The target is a bacterial transposase IS200-like domain-containing protein.

Target sequence: MPSVRISKELASGIYYLTFTVRNWYYIFDRHNRFQILADSLKYCQKNKGVKIYAYVFMINHLHLIASGYDMIGFVRDFKRHTSKEMQNNIIATELGVLRLFDLGNGKYEFWSRTNMPKMIESEEYIIQKINYVHANPVRRQYVKKPEDWMWSSANPDSDIVIEPLVL

Starting nanobody, numbered sequentially along the chain: EVQLVESGGGTVQPGGSLRLSCEVSGTIFRFFAMGWDRQAPGKQRELVATIFSNGSTKYADSVKGRFAISRDKDKNTVYLEMNNLKPEDTAVYYCDVAYRGRIGGPLLSSWGQGTQVTVSS

Folding the sequences together gives this model.
Amino acid sequence: MPSVRISKELASGIYYLTFTVRNWYYIFDRHNRFQILADSLKYCQKNKGVKIYAYVFMINHLHLIASGYDMIGFVRDFKRHTSKEMQNNIIATELGVLRLFDLGNGKYEFWSRTNMPKMIESEEYIIQKINYVHANPVRRQYVKKPEDWMWSSANPDSDIVIEPLVL
Amino acid sequence: EVQLVESGGGTVQPGGSLRLSCEVSGTIFRFFAMGWDRQAPGKQRELVATIFSNGSTKYADSVKGRFAISRDKDKNTVYLEMNNLKPEDTAVYYCDVAYRGRIGGPLLSSWGQGTQVTVSS
């Protein structure tokens, strides 16, 4: 089977990453679930060497532009940890939703299995992707300006540390 | 808003049977799953049985082979047939639905106030 995972040889580059909820269910916008995503990213910055250049949390997915010394490990650990935290949160707040993530045998799948990380190979493409990421909440009509979305690196009050892009 | 009303609970002896009903009303653009969960005294609430919009079903291991979930699409009603009841099945049984209320809306869950099932000798 072809691998869709970041190869070891490419682990050090800057990547555009998308994490999507199984079947695109809209679930992040309640019960403090955006904060689960943010806390996990901050943990990865402190303990996994992840540098974040841009991010946005949408109601059923998130986008990152990030680098690190072990991006394969980051992706694996972030998905595992957030899946467990989301499962616990859903059990406590709206158990019926958990039915939609049930694989059987007590196992649950929260994230879509398919990730196609895209290495960013030029300065122009990085800037283009940052602008695309920041524009996403405006395109989805959540807010009128990118900086008004609380869960975005475009927001000046973001408490996720954003690496300056030196070109 | 979606409302769910459970009925059919009661007291039975071990080995007995009950049929729970759940009438669902309100605005649903699309539902994804309906089902029953339960909470026994001093225990966490747990999923019991699920019926998905495509008609497939899933059950907790503790009730598999004894309980059967079904849906009357015309009456918007979900049923739980409970057979060979055991004292450990004693709990408040809740009906719930996972649904979307409008196009582009969030995934939501609603549940009723529950119905008591007591299995005692």
């Amino acid at each position: 089977m072809p691998s869709v995972r970041i190869s070891k040889e490419l682990a050090s580059g800057i990547y555009y990453l998308t994490f999507t909820v199984r079947n695109w269910y809209y679930i992040f916008d309640r019960h403090n679930r955006f904060q689960i995503l943010a806390d996990s990213l901050k943990y990865c910055q402190k303990n996994k060497g992840v540098k974040i250049y841009a991010y946005v949390f949408m109601i059923n997915h998130l986008h990152l532009i990030a680098s690190g010394y072990d991006m394969i490990g980051f992706v694996r650990d972030f998905k595992r940890h957030t899946s467990k935290e989301m499962q616990n949160n859903i059990i406590a707040t709206e158990l019926g939703v958990l039915r939609l993530f049930d694989l059987g045998n007590g196992k649950y799948e929260f994230w879509s299995r398919t990730n196609m990380p895209k290495m960013i190979e030029s300065e122009e493409y990085i800037i283009q992707k940052i602008n695309y990421v920041h524009a996403n909440p405006v395109r989805r009509q959540y807010v009128k300006k990118p900086e008004d979305w609380m869960w975005s690196s475009a927001n000046p009050d973001s408490d996720i540390v954003i690496e300056p892009l030196v070109l | 808003e979606v409302q769910l009303v459970e009925s059919g609970g009661g007291t039975v002896q071990p080995g007995g049977s009950l049929r729970l009903s759940c009438e669902v009303s309100g605005t649903i653009f699309r539902f994804f799953a309906m089902g029953w969960d339960r909470q026994a005294p001093g225990k966490q609430r747990e999923l019991v049985a699920t019926i998905f919009s495509n008609g497939s079903t899933k059950y907790a291991d503790s009730v598999k082979g004894r309980f059967a979930i079904s849906r009357d699409k015309d009456k918007n009603t979900v049923y739980l047939e409970m057979n060979n009841l055991k004292p450990e099945d004693t709990a408040v049984y809740y009906c719930d639905v996972a649904y979307r209320g409008r196009i582009g809306g969030p995934l939501l869950s609603s549940w009723g106030q529950g119905t008591q099932v007591t299995v005692s000798s």

All structures and effects described here are computational predictions, evaluated where the two proteins meet, rather than measurements.

The first variant makes the changes F52Y/G105E in the nanobody, and predicted binding is improved. In CDR2, F52 only grazes target R99, whereas Y52 hydrogen-bonds to its backbone, a plausible benefit of the added hydroxyl. In CDR3, G105 lightly touches target Y26, and E105 has no consistent partner in this model. Elsewhere, binder L47 gains packing against target L98, while binder L107 loses its backbone hydrogen bond with Y26. Neither change can be credited alone, and both are carried forward in the current lead.

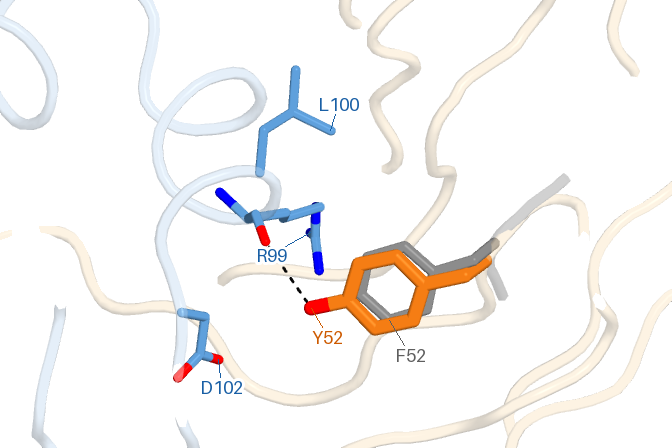
F52Y near target R99, L100 and D102, with the old side chain in gray, the new one in orange and target residues in blue. These views use one predicted model apiece and draw its polar contacts as dashes; the text goes by what most predictions agree on, which may be fewer bonds.

With G35R/S109T, predicted affinity decreases sharply, and the complex cannot be modelled with confidence. G35 in CDR1 lies just within reach of target R99, and S109 in CDR3 skims target E94, G96 and V97. Arginine at 35 would put a long, positively charged side chain beside another, which may be the problem, although the extra methyl of T109 could also contribute.

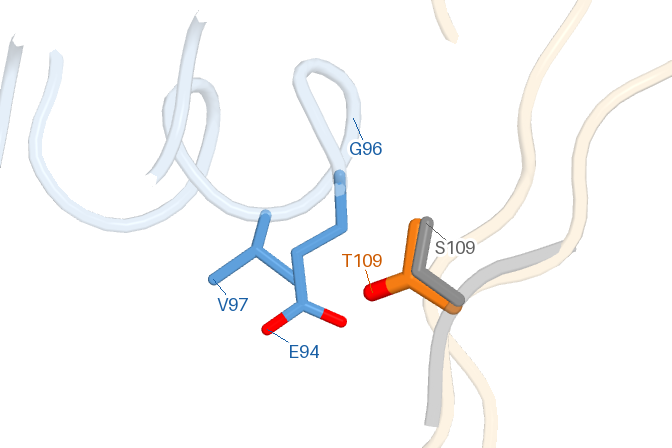
S109T, overlaid on the earlier design's pose, with target E94, G96 and V97.

T50K/A98F makes the modelled interaction much weaker. In the current lead, T50 in CDR2 both hydrogen-bonds to and packs against target R99, while A98 in CDR3 rests on target L100. Lysine could repel the arginine, and phenylalanine may be too large for the space alanine fills. No reliable pose emerges to distinguish these possibilities.

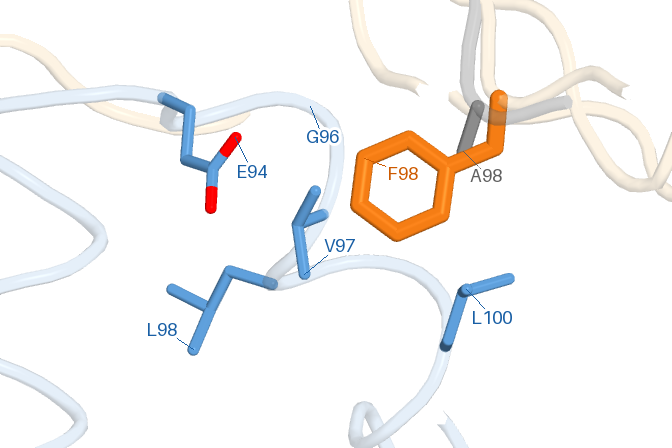
A98F, superimposed on the earlier design's pose, with target E94, G96, V97, L98 and L100.

The single change P106V in CDR3 increases predicted affinity. Proline and valine both make only glancing contact with target Y26, so the local contacts do not explain the gain. Further along the loop, however, binder S109 acquires a hydrogen bond to target E94. Removing the proline ring may let the backbone settle in a way that favors this bond. V106 joins the current lead.

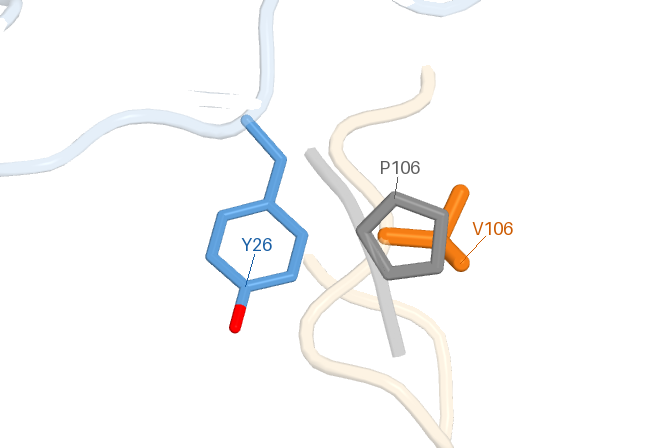
P106V beside target Y26.

For G35S, the predicted effect is strongly negative, with no convincing bound arrangement. Glycine here is marginally in contact with target R99, and serine adds only a small, uncharged side chain. Because the change stands alone, it suggests that position 35 has almost no room to spare, or needs the backbone freedom of glycine. The same constraint could account for the G35R variant without invoking charge.

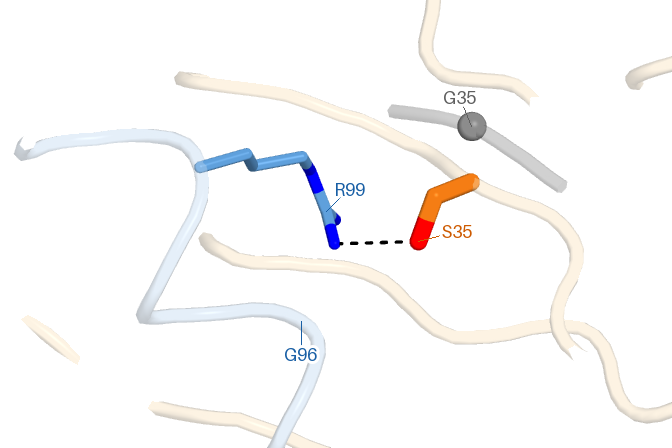
G35S with target G96 and R99.

Predicted binding is greatly reduced by T50A/A98S, and the placement of the nanobody becomes uncertain. Alanine at 50 lacks the hydroxyl that threonine offers target R99, and serine at 98 brings a polar group to a nonpolar contact with target L100. Neither change adds much bulk, so these sites may depend on chemistry as well as size, though either change could be responsible.

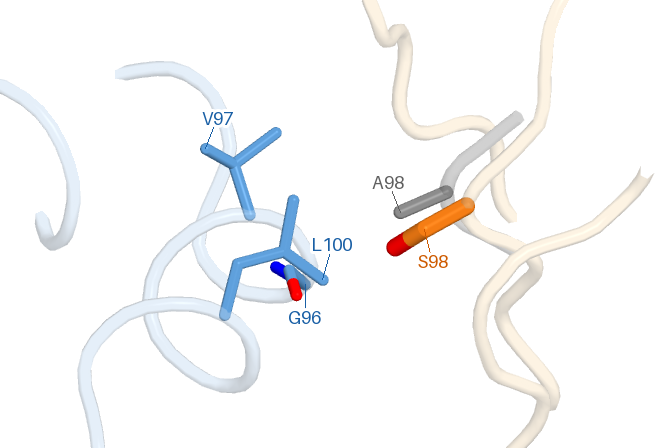
A98S, placed on the earlier design's pose, with target G96, V97 and L100.

The modelled interaction also gets far weaker with A33G/Y52D. In the current lead, A33 in CDR1 and Y52 both pack against target R99, and Y52 bonds to its backbone. Glycine removes the methyl group at 33, while aspartate is probably too short to stand in for tyrosine and could be repelled by target D102. The variant has no dependable pose, but evidently an added acid near R99 does not guarantee a predicted gain.

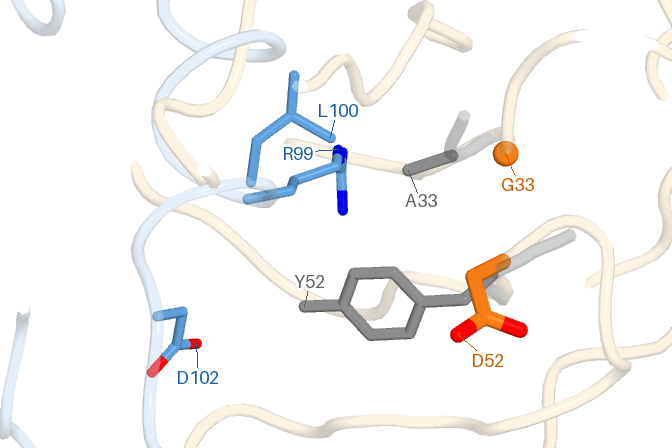
A33G and Y52D, overlaid on the earlier design's pose, with target R99, L100 and D102.

T50N/D96E lowers predicted affinity by a large margin and leaves the binding geometry unresolved. Both original residues engage target R99, T50 through a hydrogen bond and packing, and D96 in CDR3 through a salt bridge. Asparagine can still form hydrogen bonds and glutamate keeps the negative charge, but their shape and reach differ. The result suggests that at least one of these contacts needs precise positioning.

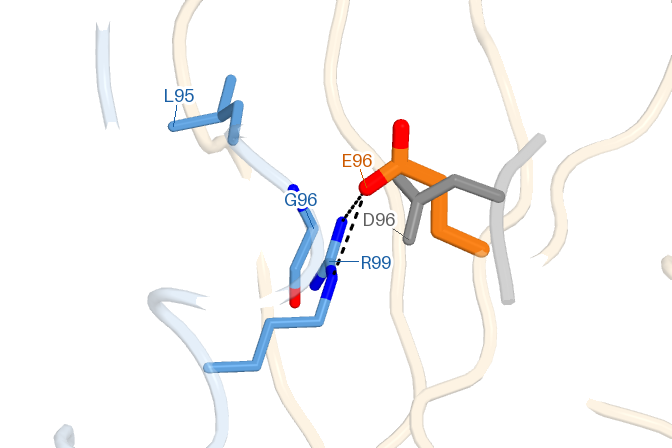
D96E with target L95, G96 and R99.

Y52H/D96Y has a strongly negative predicted effect. Histidine is shorter than tyrosine and may not reach the backbone of target R99, while tyrosine at 96 replaces the salt-bridging carboxylate with a large neutral ring. Both losses are plausible, but the model gives no trustworthy complex in which to check them.

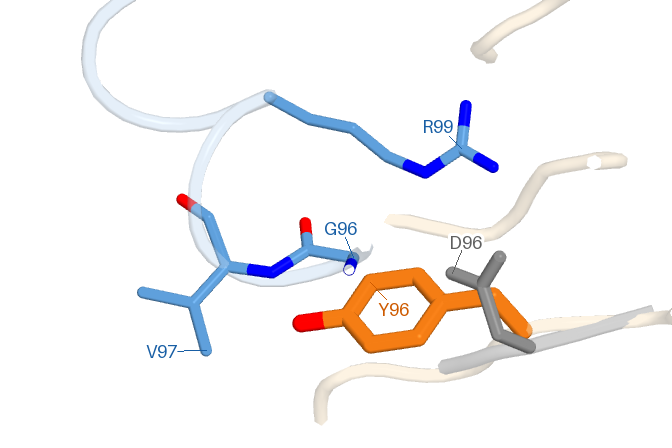
D96Y, superimposed on the earlier design's pose, with target G96, V97 and R99.

With S56R in CDR2, predicted binding is essentially unchanged. Neither serine nor arginine makes a lasting contact with the target, which probably explains why so different a side chain is tolerated. Nearby, binder K58 gains packing against target G104, without a clear overall benefit. The current lead keeps S56.

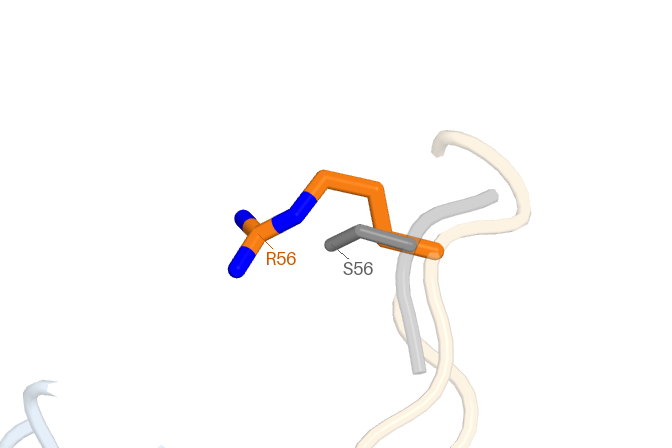
S56R, with no target residue close enough to be drawn.

Predicted affinity falls steeply for T50L/G104L, which yields no confident model of the complex. Leucine at 50 is larger than threonine and cannot provide a side-chain hydrogen bond to target R99. Binder G104 has no regular contact with the target, but replacing it could alter the shape of CDR3. Every variant that replaces T50 has fared poorly, though always with a second change present.

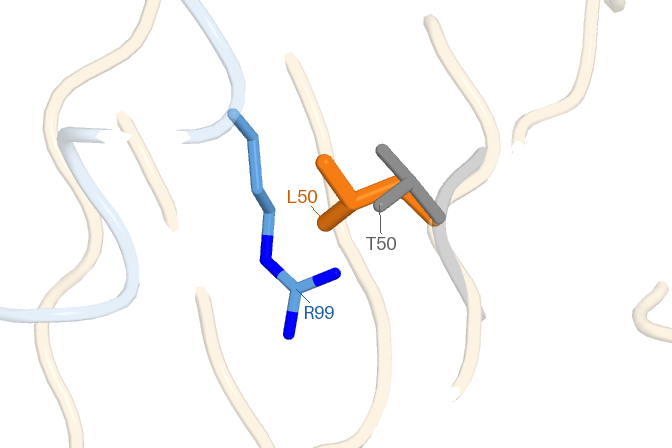
T50L, placed on the earlier design's pose, with target R99.

G35W/E105F greatly weakens the modelled interaction, and no pose is well supported. Tryptophan puts the largest side chain at a site beside target R99 where even serine is disfavored, which could be explanation enough. Binder E105, which packs against target Y26 in the current lead, is replaced at the same time, so the effect of phenylalanine there remains unknown.

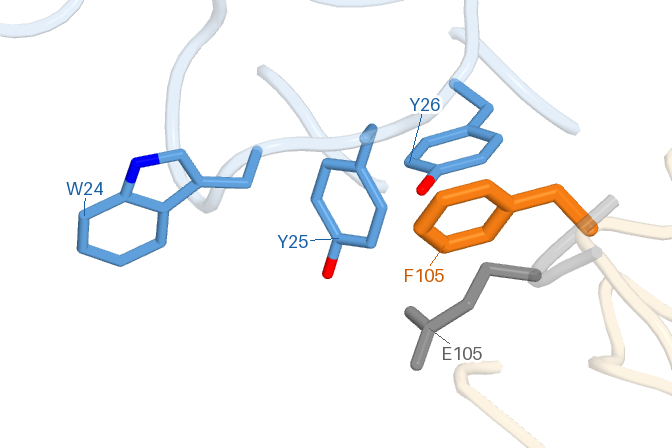
E105F, overlaid on the earlier design's pose, with target W24, Y25 and Y26.

For A98Y/E105F, predicted binding is again much reduced, with no reliable docking arrangement. A98 fits against target L100 with just a methyl group, and tyrosine may crowd this contact, as phenylalanine might in the earlier variant. F105 could in principle stack on target Y26, but it appears only in poorly ranked pairs and cannot be excluded as a cause.

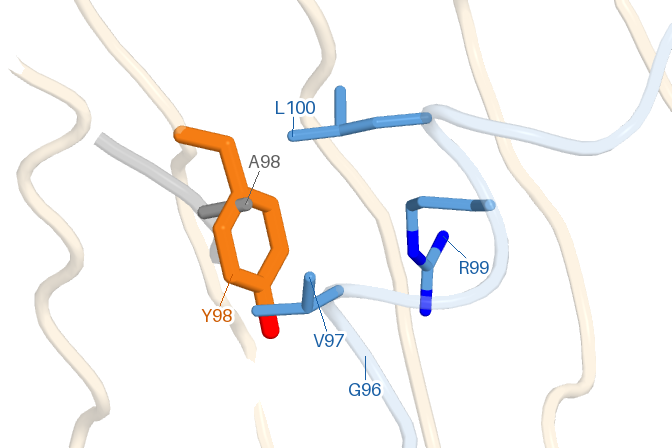
A98Y with target G96, V97, R99 and L100.

The predicted effect of G35D/Y52N is large and negative, and the bound orientation is left in doubt. Aspartate at 35 might seem a good match for target R99, yet small polar, basic, aromatic and acidic replacements now all accompany the same outcome. This fits a need for glycine better than any preference of charge. Asparagine at 52 also gives up the ring and reach with which tyrosine engages R99.

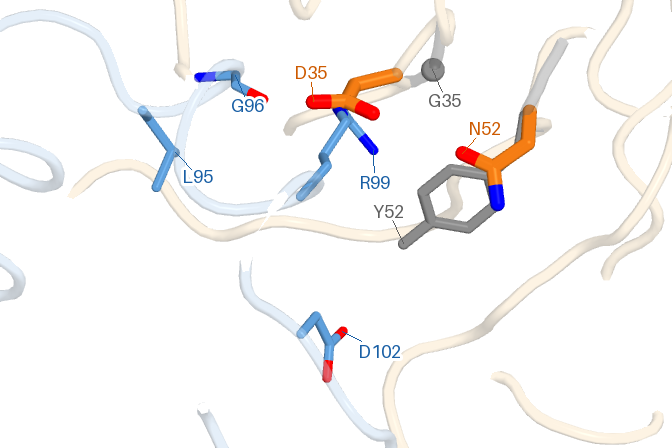
Y52N and G35D, superimposed on the earlier design's pose, with target L95, G96, R99 and D102.

With F32Y/E105G, the modelled interaction gets stronger. In CDR1, Y32 packs against target Y25 and L100 just as phenylalanine does, adding a hydroxyl without a new partner. Position 105 returns to its starting glycine, trading packing against target Y26 for a light touch. These contacts do not explain the improvement, and the two changes cannot be separated. Both are kept in the current lead.

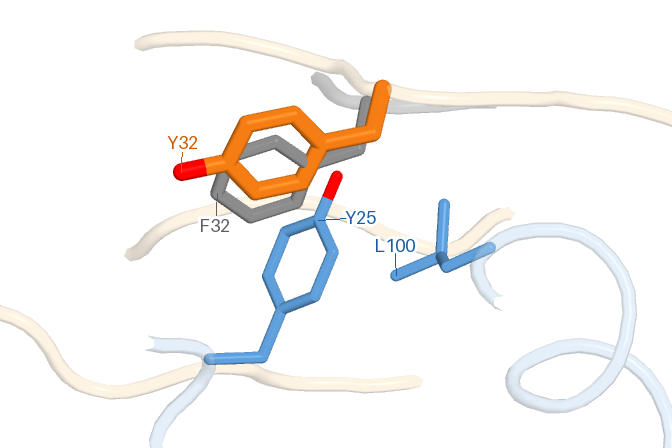
F32Y with target Y25 and L100.

This variant is the best overall and differs from the starting nanobody by F32Y/F52Y/P106V. Its predicted binding is greatly improved over the start, although the interface is modelled with only moderate confidence.

Final sequence: EVQLVESGGGTVQPGGSLRLSCEVSGTIFRFYAMGWDRQAPGKQRELVATIYSNGSTKYADSVKGRFAISRDKDKNTVYLEMNNLKPEDTAVYYCDVAYRGRIGGVLLSSWGQGTQVTVSS

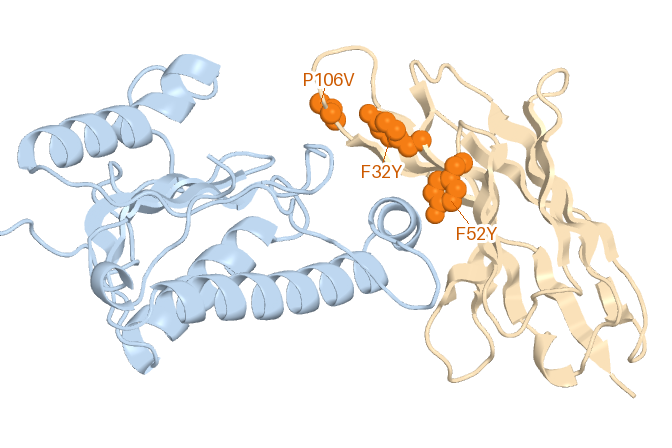
The final complex, with the target in pale blue, the binder in pale orange and side chains that differ from the start as orange spheres.

The predictions favor a binder that fits closely around target R99. Binder D96 supplies a short acidic side chain for the salt bridge, T50 a compact hydrogen-bonding one, and Y52 a hydroxyl that reaches the arginine's backbone. The backbones of framework W36 and A49 also bond to R99, while A33 packs against it and G35 leaves space beside it.

Around this center, the modelled interface relies on packing. Target L95 meets framework D37, R45 and L47, with L47 also covering L98 and R99. Target Y25 and L100 take an aromatic ring at binder position 32 and the aliphatic L107, and L100 also meets the small A98. Hydrogen bonds complete the edges, from S109 to target E94, from K58 to the backbone of target D102, and from the L107 backbone to target R30. Valine is favored over proline at 106, while position 56 tolerates arginine without predicted benefit.

The clearest thing to avoid is a side chain at position 35. The predictions also argue against replacing T50 or D96, shortening Y52, or making A98 bulky or polar, although those cautions rest on paired changes.